The site on this SCP domain-containing protein from Bacillota posed a mixed chemical problem. A binder had to satisfy exposed backbone groups along the target's strands while accommodating histidines, acidic side chains and aromatic rings close by.

Target sequence: MLTIFRGILNVPDDSGTNTSVRDLTSDESYILKQVNIERTKAGLASLQIDYSLVQTARVKSRDMINHGYFGHQSPTVGSPFDQMKKADIIYHNAGENIAGNPSAAGAMASWMNSPGHRADILNPKFNRIGIRVVNGEPYGKMLTQQFIG

Starting minibinder, 84 residues: MARFFFAASSRLEPSLREPRRLTVRVSEDDEERELEITVYDPAIAYDEDGRFVGYGYNAELPDGRRANIVVSLDGRALAIRFQR

Co-folded model of the target and the binder:
């Protein structure tokens, strides 16, 4: 059976506003909480939200929806590291997890069920995180976590 | 229509990130045929129950069209979506 997916081009734009903890959606707050629960269980310090990374994660989630792809390499913004460098984000270490899923809980479970994704969430070298969940086809939600340390 | 969900990490195995040739069995009108494609950007694919079913890829077909494809572990195409 063949399945056809289509991207959603219009999502609310909040790029011109100051991003704060109050600006996280319930999905984004849920993921941050779950990430830090898992880190505490592993004996690691909680990650702090980084609002520059919230913006780069938003660009990434929208890019994947708008250009109809799923992957770390973007046809417009390059790798997550290219994107972070262009945004003047300073780091020694960086990482990215992405997911397409109907729910934030489903995405979080998928990340924790994979050693590679779990390794980014539980990386002791990271101390800051950006999260963006964008509603849209083809999965319901496009989710990006970006990490620095 | 079956839905698939995906997760990918920047720490995926390097050998999985390089473009490679993949022979995929495609079922059309109850006929199975083989299609050789170039795939890249692997992601872990899950069904709607959250079960691992195989890999999702960005793919280039022999006719030059680009698509997202879900391939089972035994090499069957579970879904194809052309990029636009």
């Amino acid at each position: 059976m063949l399945t056809i997916f289509r991207g959603i081009l219009n999502v609310p734009d909040d790029s011109g506003t100051n991003t704060s903890v109050r600006d996280l959606t319930s999905d984004e707050s849920y993921i941050l909480k779950q990430v830090n629960i898992e880190r505490t269980k592993a004996g690691l310090a909680s990650l702090q939200i980084d609002y520059s990374l919230v913006q780069t994660a938003r660009v990434k989630s929208r890019d994947m929806i708008n250009h109809g792809y799923f992957g770390h390499q973007s046809p417009t913004v390059g790798s997550p590291f290219d994107q972070m460098k262009k945004a003047d984000i300073i780091y020694h270490n960086a990482g990215e997890n992405i997911a397409g899923n109907p729910s934030a809980a489903g995405a979080m479970a998928s990340w924790m069920n994979s050693p590679g994704h779990r390794a980014d969430i539980l990386n002791p070298k990271f101390n800051r995180i950006g999260i963006r969940v964008v509603n849209g086809e083809p999965y319901g939600k496009m989710l990006t976590q970006q990490f620095i340390g | 229509m079956a839905r698939f969900f995906f997760a990918a990490s920047s720490r995926l195995e390097p050998s999985l990130r390089e473009p490679r040739r993949l022979t995929v069995r495609v079922s059309e009108d109850d006929e199975e045929r083989e299609l050789e494609i170039t795939v890249y950007d692997p992601a872990i694919a899950y069904d709607e129950d959250g079960r691992f079913v195989g890999y999702g890829y960005n793919a280039e077909l022999p006719d030059g069209r680009r698509a997202n494809i879900v391939v089972s572990l035994d090499g069957r195409a579970l879904a194809i979506r052309f990029q636009r």

All structures and binding outcomes here were computed, with no affinity measurements behind them. At the start, the binder's first strand ran along the target, pairing backbone to backbone with target Gly100 and Ile98, and the following loop paired with target Glu96.

## Variant 1: S10D and R11Y

Binder Ser10 hydrogen-bonded to target Glu96 and His72, while binder Arg11 lay against target Ala119 and Asp120. With S10D and R11Y introduced, predicted binding was greatly weakened. No reliable pose emerged. Adding an acid and removing a base near two target carboxylates may have caused repulsion.

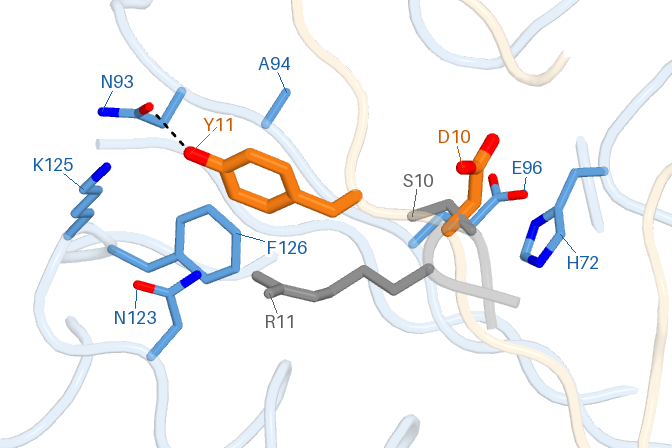
S10D and R11Y near target His72 and Glu96, with old side chains gray, new ones orange and target residues blue. Each close-up shows one of several predicted models, with close polar atoms joined by dashes; the text counts only contacts that most of the models share.

## Variant 2: D41Y

Binder Asp41, in a loop, only grazed target Phe70 and Gln73. Carrying D41Y, the binder formed a weaker predicted interaction than the working design. Its placement became uncertain, perhaps because the ring was too bulky here.

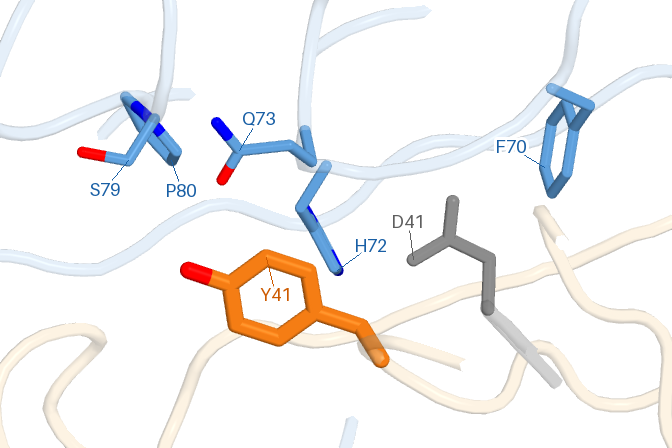
D41Y beside target Phe70, His72 and Gln73.

## Variant 3: R81L

Binder Arg81, on the last strand, had no lasting target contact. R81L probably cost affinity, according to the prediction. The complex could not be modelled confidently, and the contacts offered no explanation.

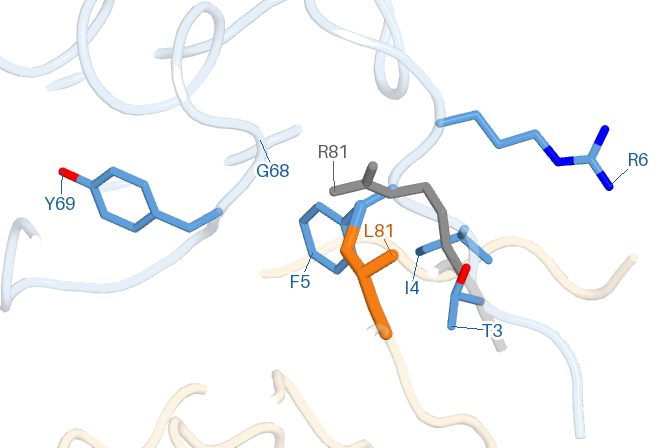
R81L with target Phe5, Arg6, Gly68 and Tyr69.

## Variant 4: F5I and R81Y

Binder Phe5 rested on target Gly100, Asn101, Pro102 and Tyr139; binder Arg81 lacked a steady partner. With F5I and R81Y, the binder was expected to bind far less avidly. No dependable pose resulted. Losing the flat ring plausibly hurt, though either edit could have been responsible.

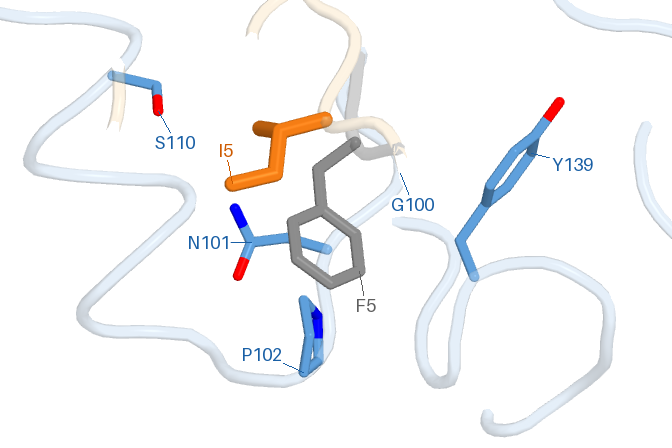
F5I against target Asn101, Pro102 and Tyr139.

## Variant 5: L16F

Binder Leu16 sat in a loop without consistently touching the target. Following L16F, the binder was predicted to bind more strongly. The new ring packed against target His72, Ser79, Pro80 and Phe81, apparently reaching a patch that leucine had left unused. Binder Asp41 also gained hydrogen bonds to the backbone of target His72 and Gln73. This became the working design.

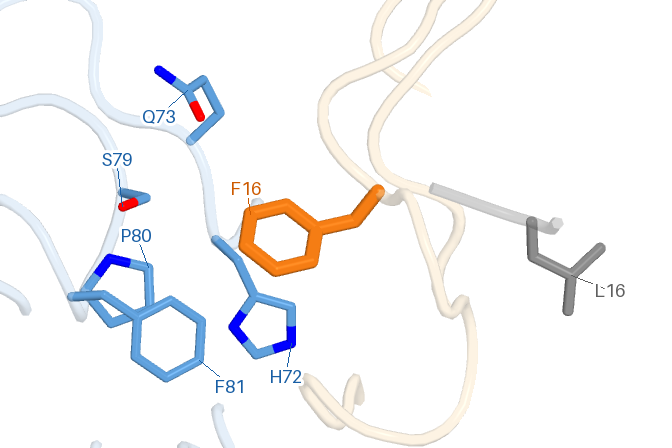
L16F near target His72, Pro80 and Phe81, with the old binder laid onto the new pose.

## Variant 6: A8G and S10H

Binder Ala8 nestled against target Phe70, His72 and Ile98, and binder Ser10 bonded to target His72 and Glu96. Checked in silico, A8G with S10H looked like a major downgrade. The pose was unresolved. Glycine may have loosened the strand, or histidine crowded the adjoining loop.

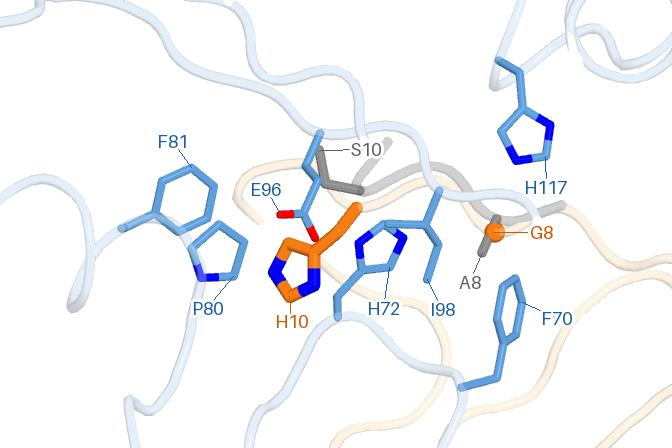
A8G and S10H among target His72, Glu96 and Ile98.

## Variant 7: A7D and F16E

Binder Ala7 lightly touched target residues including Ile98, Ala99 and Trp111, while binder Phe16 covered the patch around target Pro80. Introducing A7D and F16E sharply weakened predicted binding. No credible pose remained. Both edits put charge against largely nonpolar surfaces, where shedding water was probably costly.

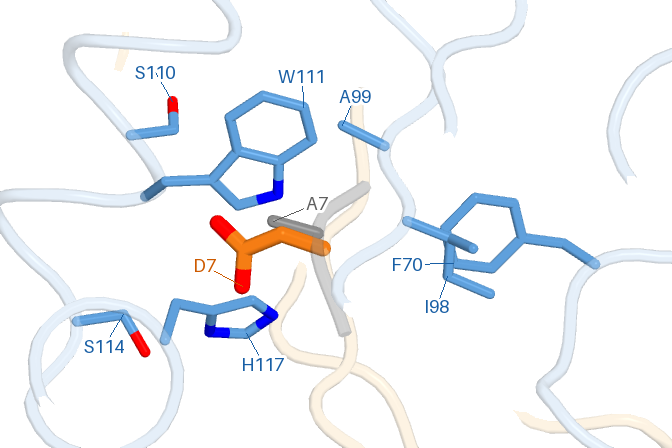
A7D facing target Ile98, Ala99 and Trp111.

## Variant 8: Q83F

Binder Gln83, near the chain's end, brushed target Gly68 and Tyr69. Carrying Q83F, the binder made a much weaker computed interaction than the working design. It had no trustworthy placement, and such slight original contacts did not explain the loss.

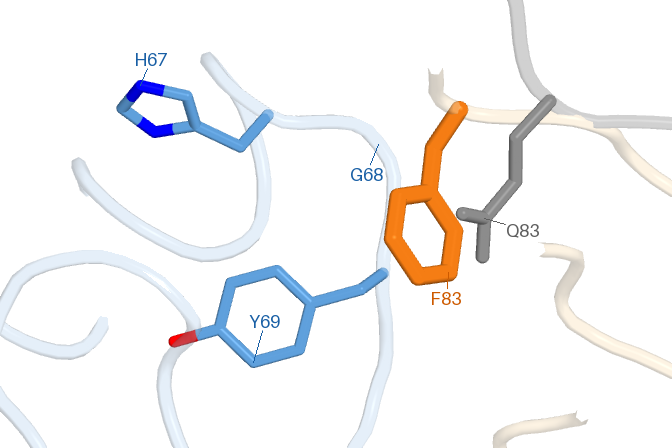
Q83F beside target His67, Gly68 and Tyr69.

## Variant 9: F5Y and D41N

Binder Phe5 lay on the surface around target Pro102, and binder Asp41 bonded to the backbone of target His72 and Gln73. The prediction for F5Y with D41N was a probable large gain in affinity. Tyr5 retained packing on target Asn101, Pro102 and Tyr139, and Asn41 kept both hydrogen bonds. Binder Phe16 additionally reached target Gln73, and binder Asn68 bonded to the backbone of target Gly68. A neutral amide may have suited that backbone better than a charge, but neither edit was tested alone. Both were carried forward.

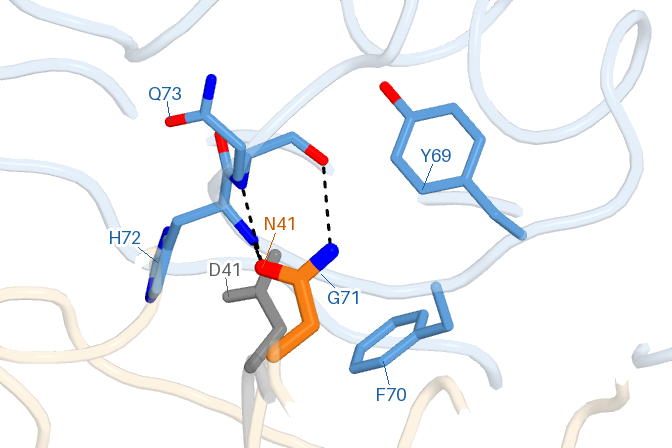
D41N alongside target Gly71, His72 and Gln73.

## Variant 10: A8V

Binder Ala8 paired with the backbone of target Ile98 and packed against it and target His72. With A8V, the binder was expected to bind much less avidly than the working design. No convincing pose was found, suggesting that there was too little room for even two extra carbons.

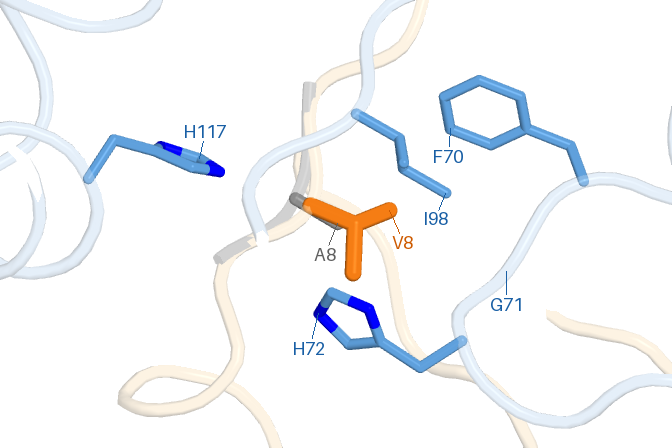
A8V near target Phe70, His72 and Ile98.

## Variant 11: A8I and N58I

Binder Ala8 adjoined target His72 and Ile98, while binder Asn58 hydrogen-bonded to the backbone of target Phe70. Following A8I and N58I, predicted binding was far weaker. The pose was uncertain. Isoleucine likely crowded position 8 as valine had, and at position 58 its side chain could not hydrogen-bond.

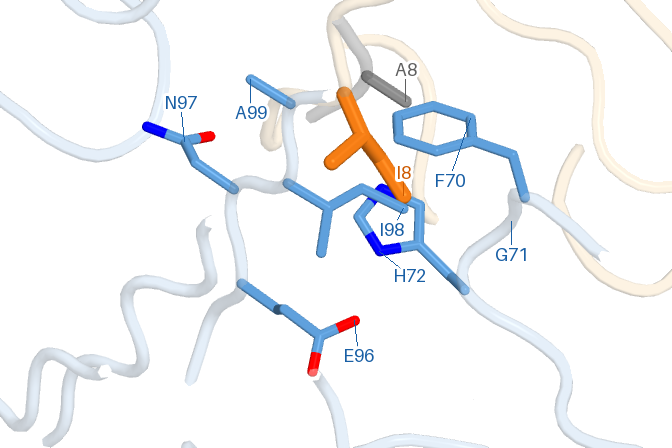
A8I near target His72 and Ile98, with the variant laid onto the earlier design's pose.

## Variant 12: A7L

Binder Ala7 made glancing contacts with target Phe70, Ile98, Ala99, Ser110 and Trp111. In silico, A7L looked like a severe downgrade. Leucine did pack on target Ala99, Ser110 and His117, but binder Arg11 lost target Ala119 and binder Tyr46 lost target Ser110. The larger side chain seemingly gained its contacts by displacing its neighbors.

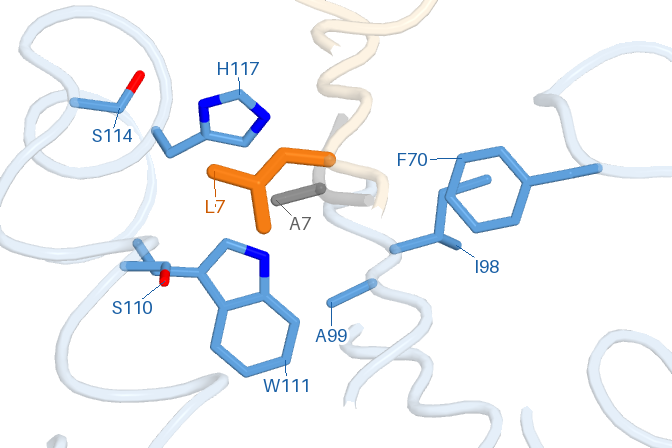
A7L among target Ala99, Ser110 and His117.

## Variant 13: F6Y

Binder Phe6 packed on target Phe70 and Tyr139 and paired with the backbone of target Gly100. When F6Y was introduced, modelled binding weakened. The same contacts persisted, so they did not explain the decline; the hydroxyl may have been partly buried without a partner.

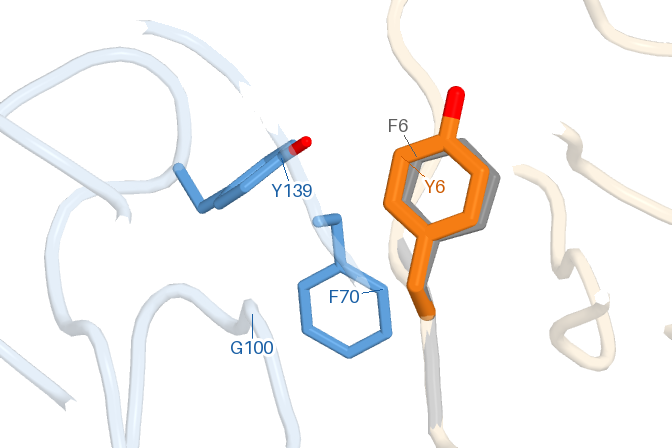
F6Y with target Phe70, Gly100 and Tyr139.

## Variant 14: S10Y and N41T

Binder Ser10 bonded to target His72 and Glu96, and binder Asn41 to the backbone of target His72 and Gln73. Carrying S10Y and N41T, the binder formed a far weaker predicted interaction. No firm pose emerged. Tyrosine may have been too large, or threonine too short to preserve the bonds.

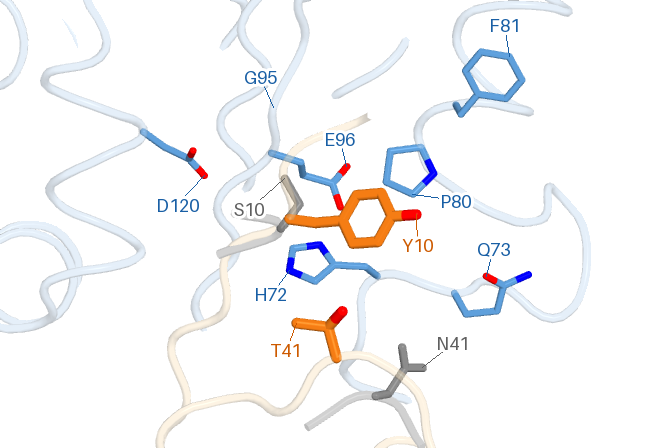
S10Y and N41T around target His72, Gln73 and Glu96.

## Variant 15: A8L and S9T

Binder Ala8 touched target His72 and Ile98, while binder Ser9 hydrogen-bonded to target His72, Asn97 and Asp120. The computed verdict on A8L with S9T was a probable heavy loss of affinity. Docking was unreliable. Crowding at position 8 could have sufficed, leaving threonine's own effect unknown.

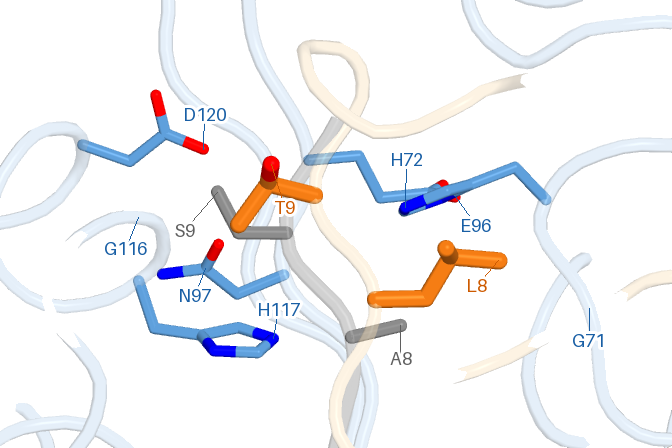
A8L and S9T near target His72, Asn97 and Asp120.

## Variant 16: S10N

Binder Ser10 lay against target His72 and bonded to the backbone of target Glu96. With S10N, the binder was expected to bind far less avidly. Asparagine kept those interactions and touched target Gly95, and binder Ala8 and Arg11 gained contacts. However, binder Phe16 lost target Pro80 and Phe81, and binder Arg17 lost target Gln73. Extra bulk probably shifted the loop, consistent with the other replacements of Ser10.

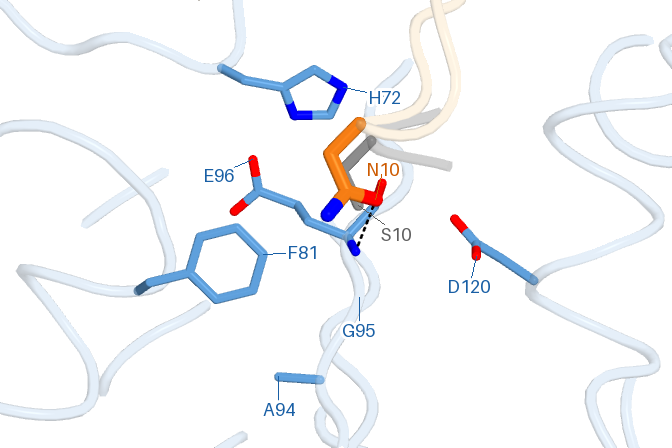
S10N beside target His72, Gly95 and Glu96.

## Variant 17: Y5D and I44Y

Binder Tyr5 covered target Asn101, Pro102 and Tyr139, whereas binder Ile44 just skimmed target Ser114. Following Y5D and I44Y, the binder was predicted to bind much more weakly. It found no secure pose. As with F5I, losing the ring was a plausible cause, though not an isolated one.

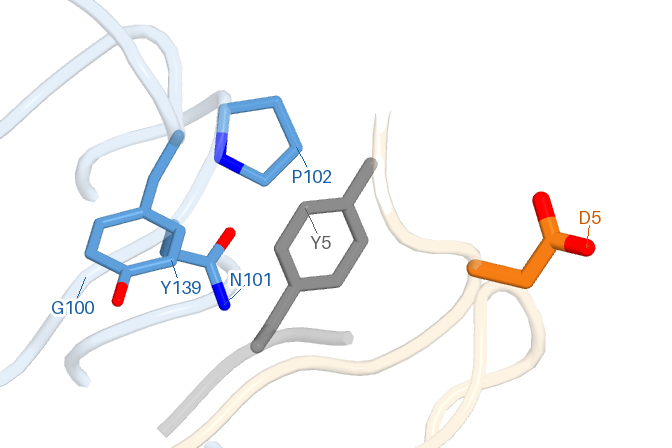
Y5D near target Pro102 and Tyr139, with the variant laid onto the earlier design's pose.

## Variant 18: F82P and Q83F

Binder Phe82, on the last strand, had no persistent target contact, and binder Gln83 grazed target Gly68 and Tyr69. Checked in silico, F82P with Q83F looked like an upgrade. Pro82 brushed target Gly68, and Phe83 packed on target Tyr69. Binder Arg84 and Asn68 gained hydrogen bonds to the backbone of target His67 and Phe70, respectively, and binder Ala8 regained target Phe70. Since Q83F alone had hurt an earlier design, proline may have redirected the tail to position the ring, although the intervening edits could also have mattered. Both edits were kept.

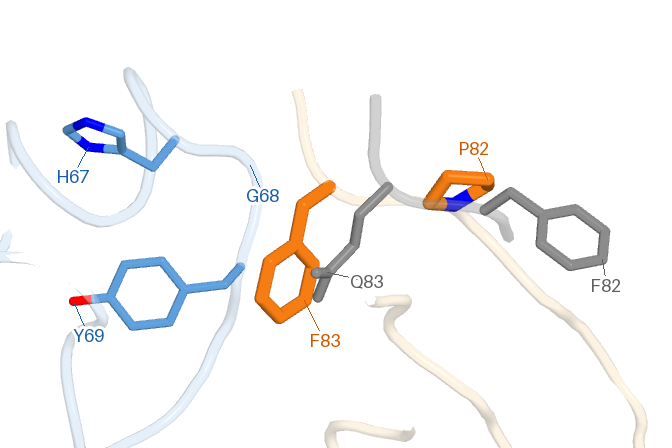
F82P and Q83F next to target His67, Gly68 and Tyr69.

## What the predictions favored

The best design combined F5Y, L16F, D41N, F82P and Q83F, and was predicted to bind far better than the start, with a confidently modelled interface.

Final sequence: MARFYFAASSRLEPSFREPRRLTVRVSEDDEERELEITVYNPAIAYDEDGRFVGYGYNAELPDGRRANIVVSLDGRALAIRPFR

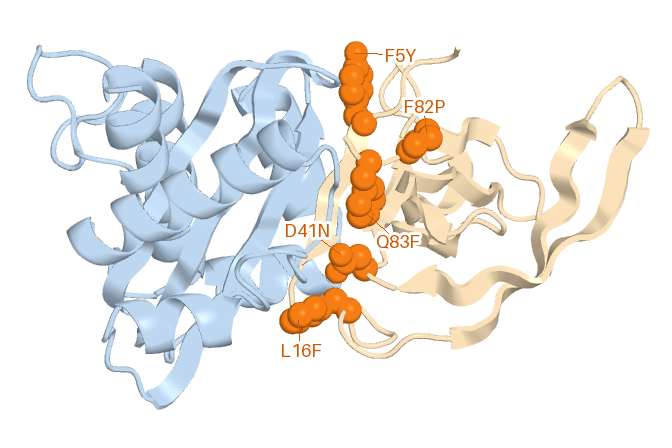
The final complex, with the target pale blue, the binder pale orange and side chains differing from the start as orange spheres.

The predictions favored small binder residues at the center: alanines at 7 and 8 and serines at 9 and 10, close to target His72, His117 and Glu96 through Ile98. Rings belonged around that core, with binder Tyr5 on target Pro102, Phe6 on target Phe70 and Tyr139, Phe16 on target Pro80 and Phe81, and Phe83, accompanied by Pro82, on target Tyr69.

Binder asparagines at 41, 58 and 68 satisfied the backbone of the target loop from Gly68 to Gln73. Binder Arg3, Arg11 and Arg17 formed modelled salt bridges with target Glu137, Asp120 and Asp82, respectively, although their contributions were never isolated.

The predictions argued against added bulk at binder positions 7, 8 and 10, tyrosine at 6 or 41, and replacing Arg81. Less directly, they disfavored acids facing nonpolar or acidic patches, and giving up the ring at position 5.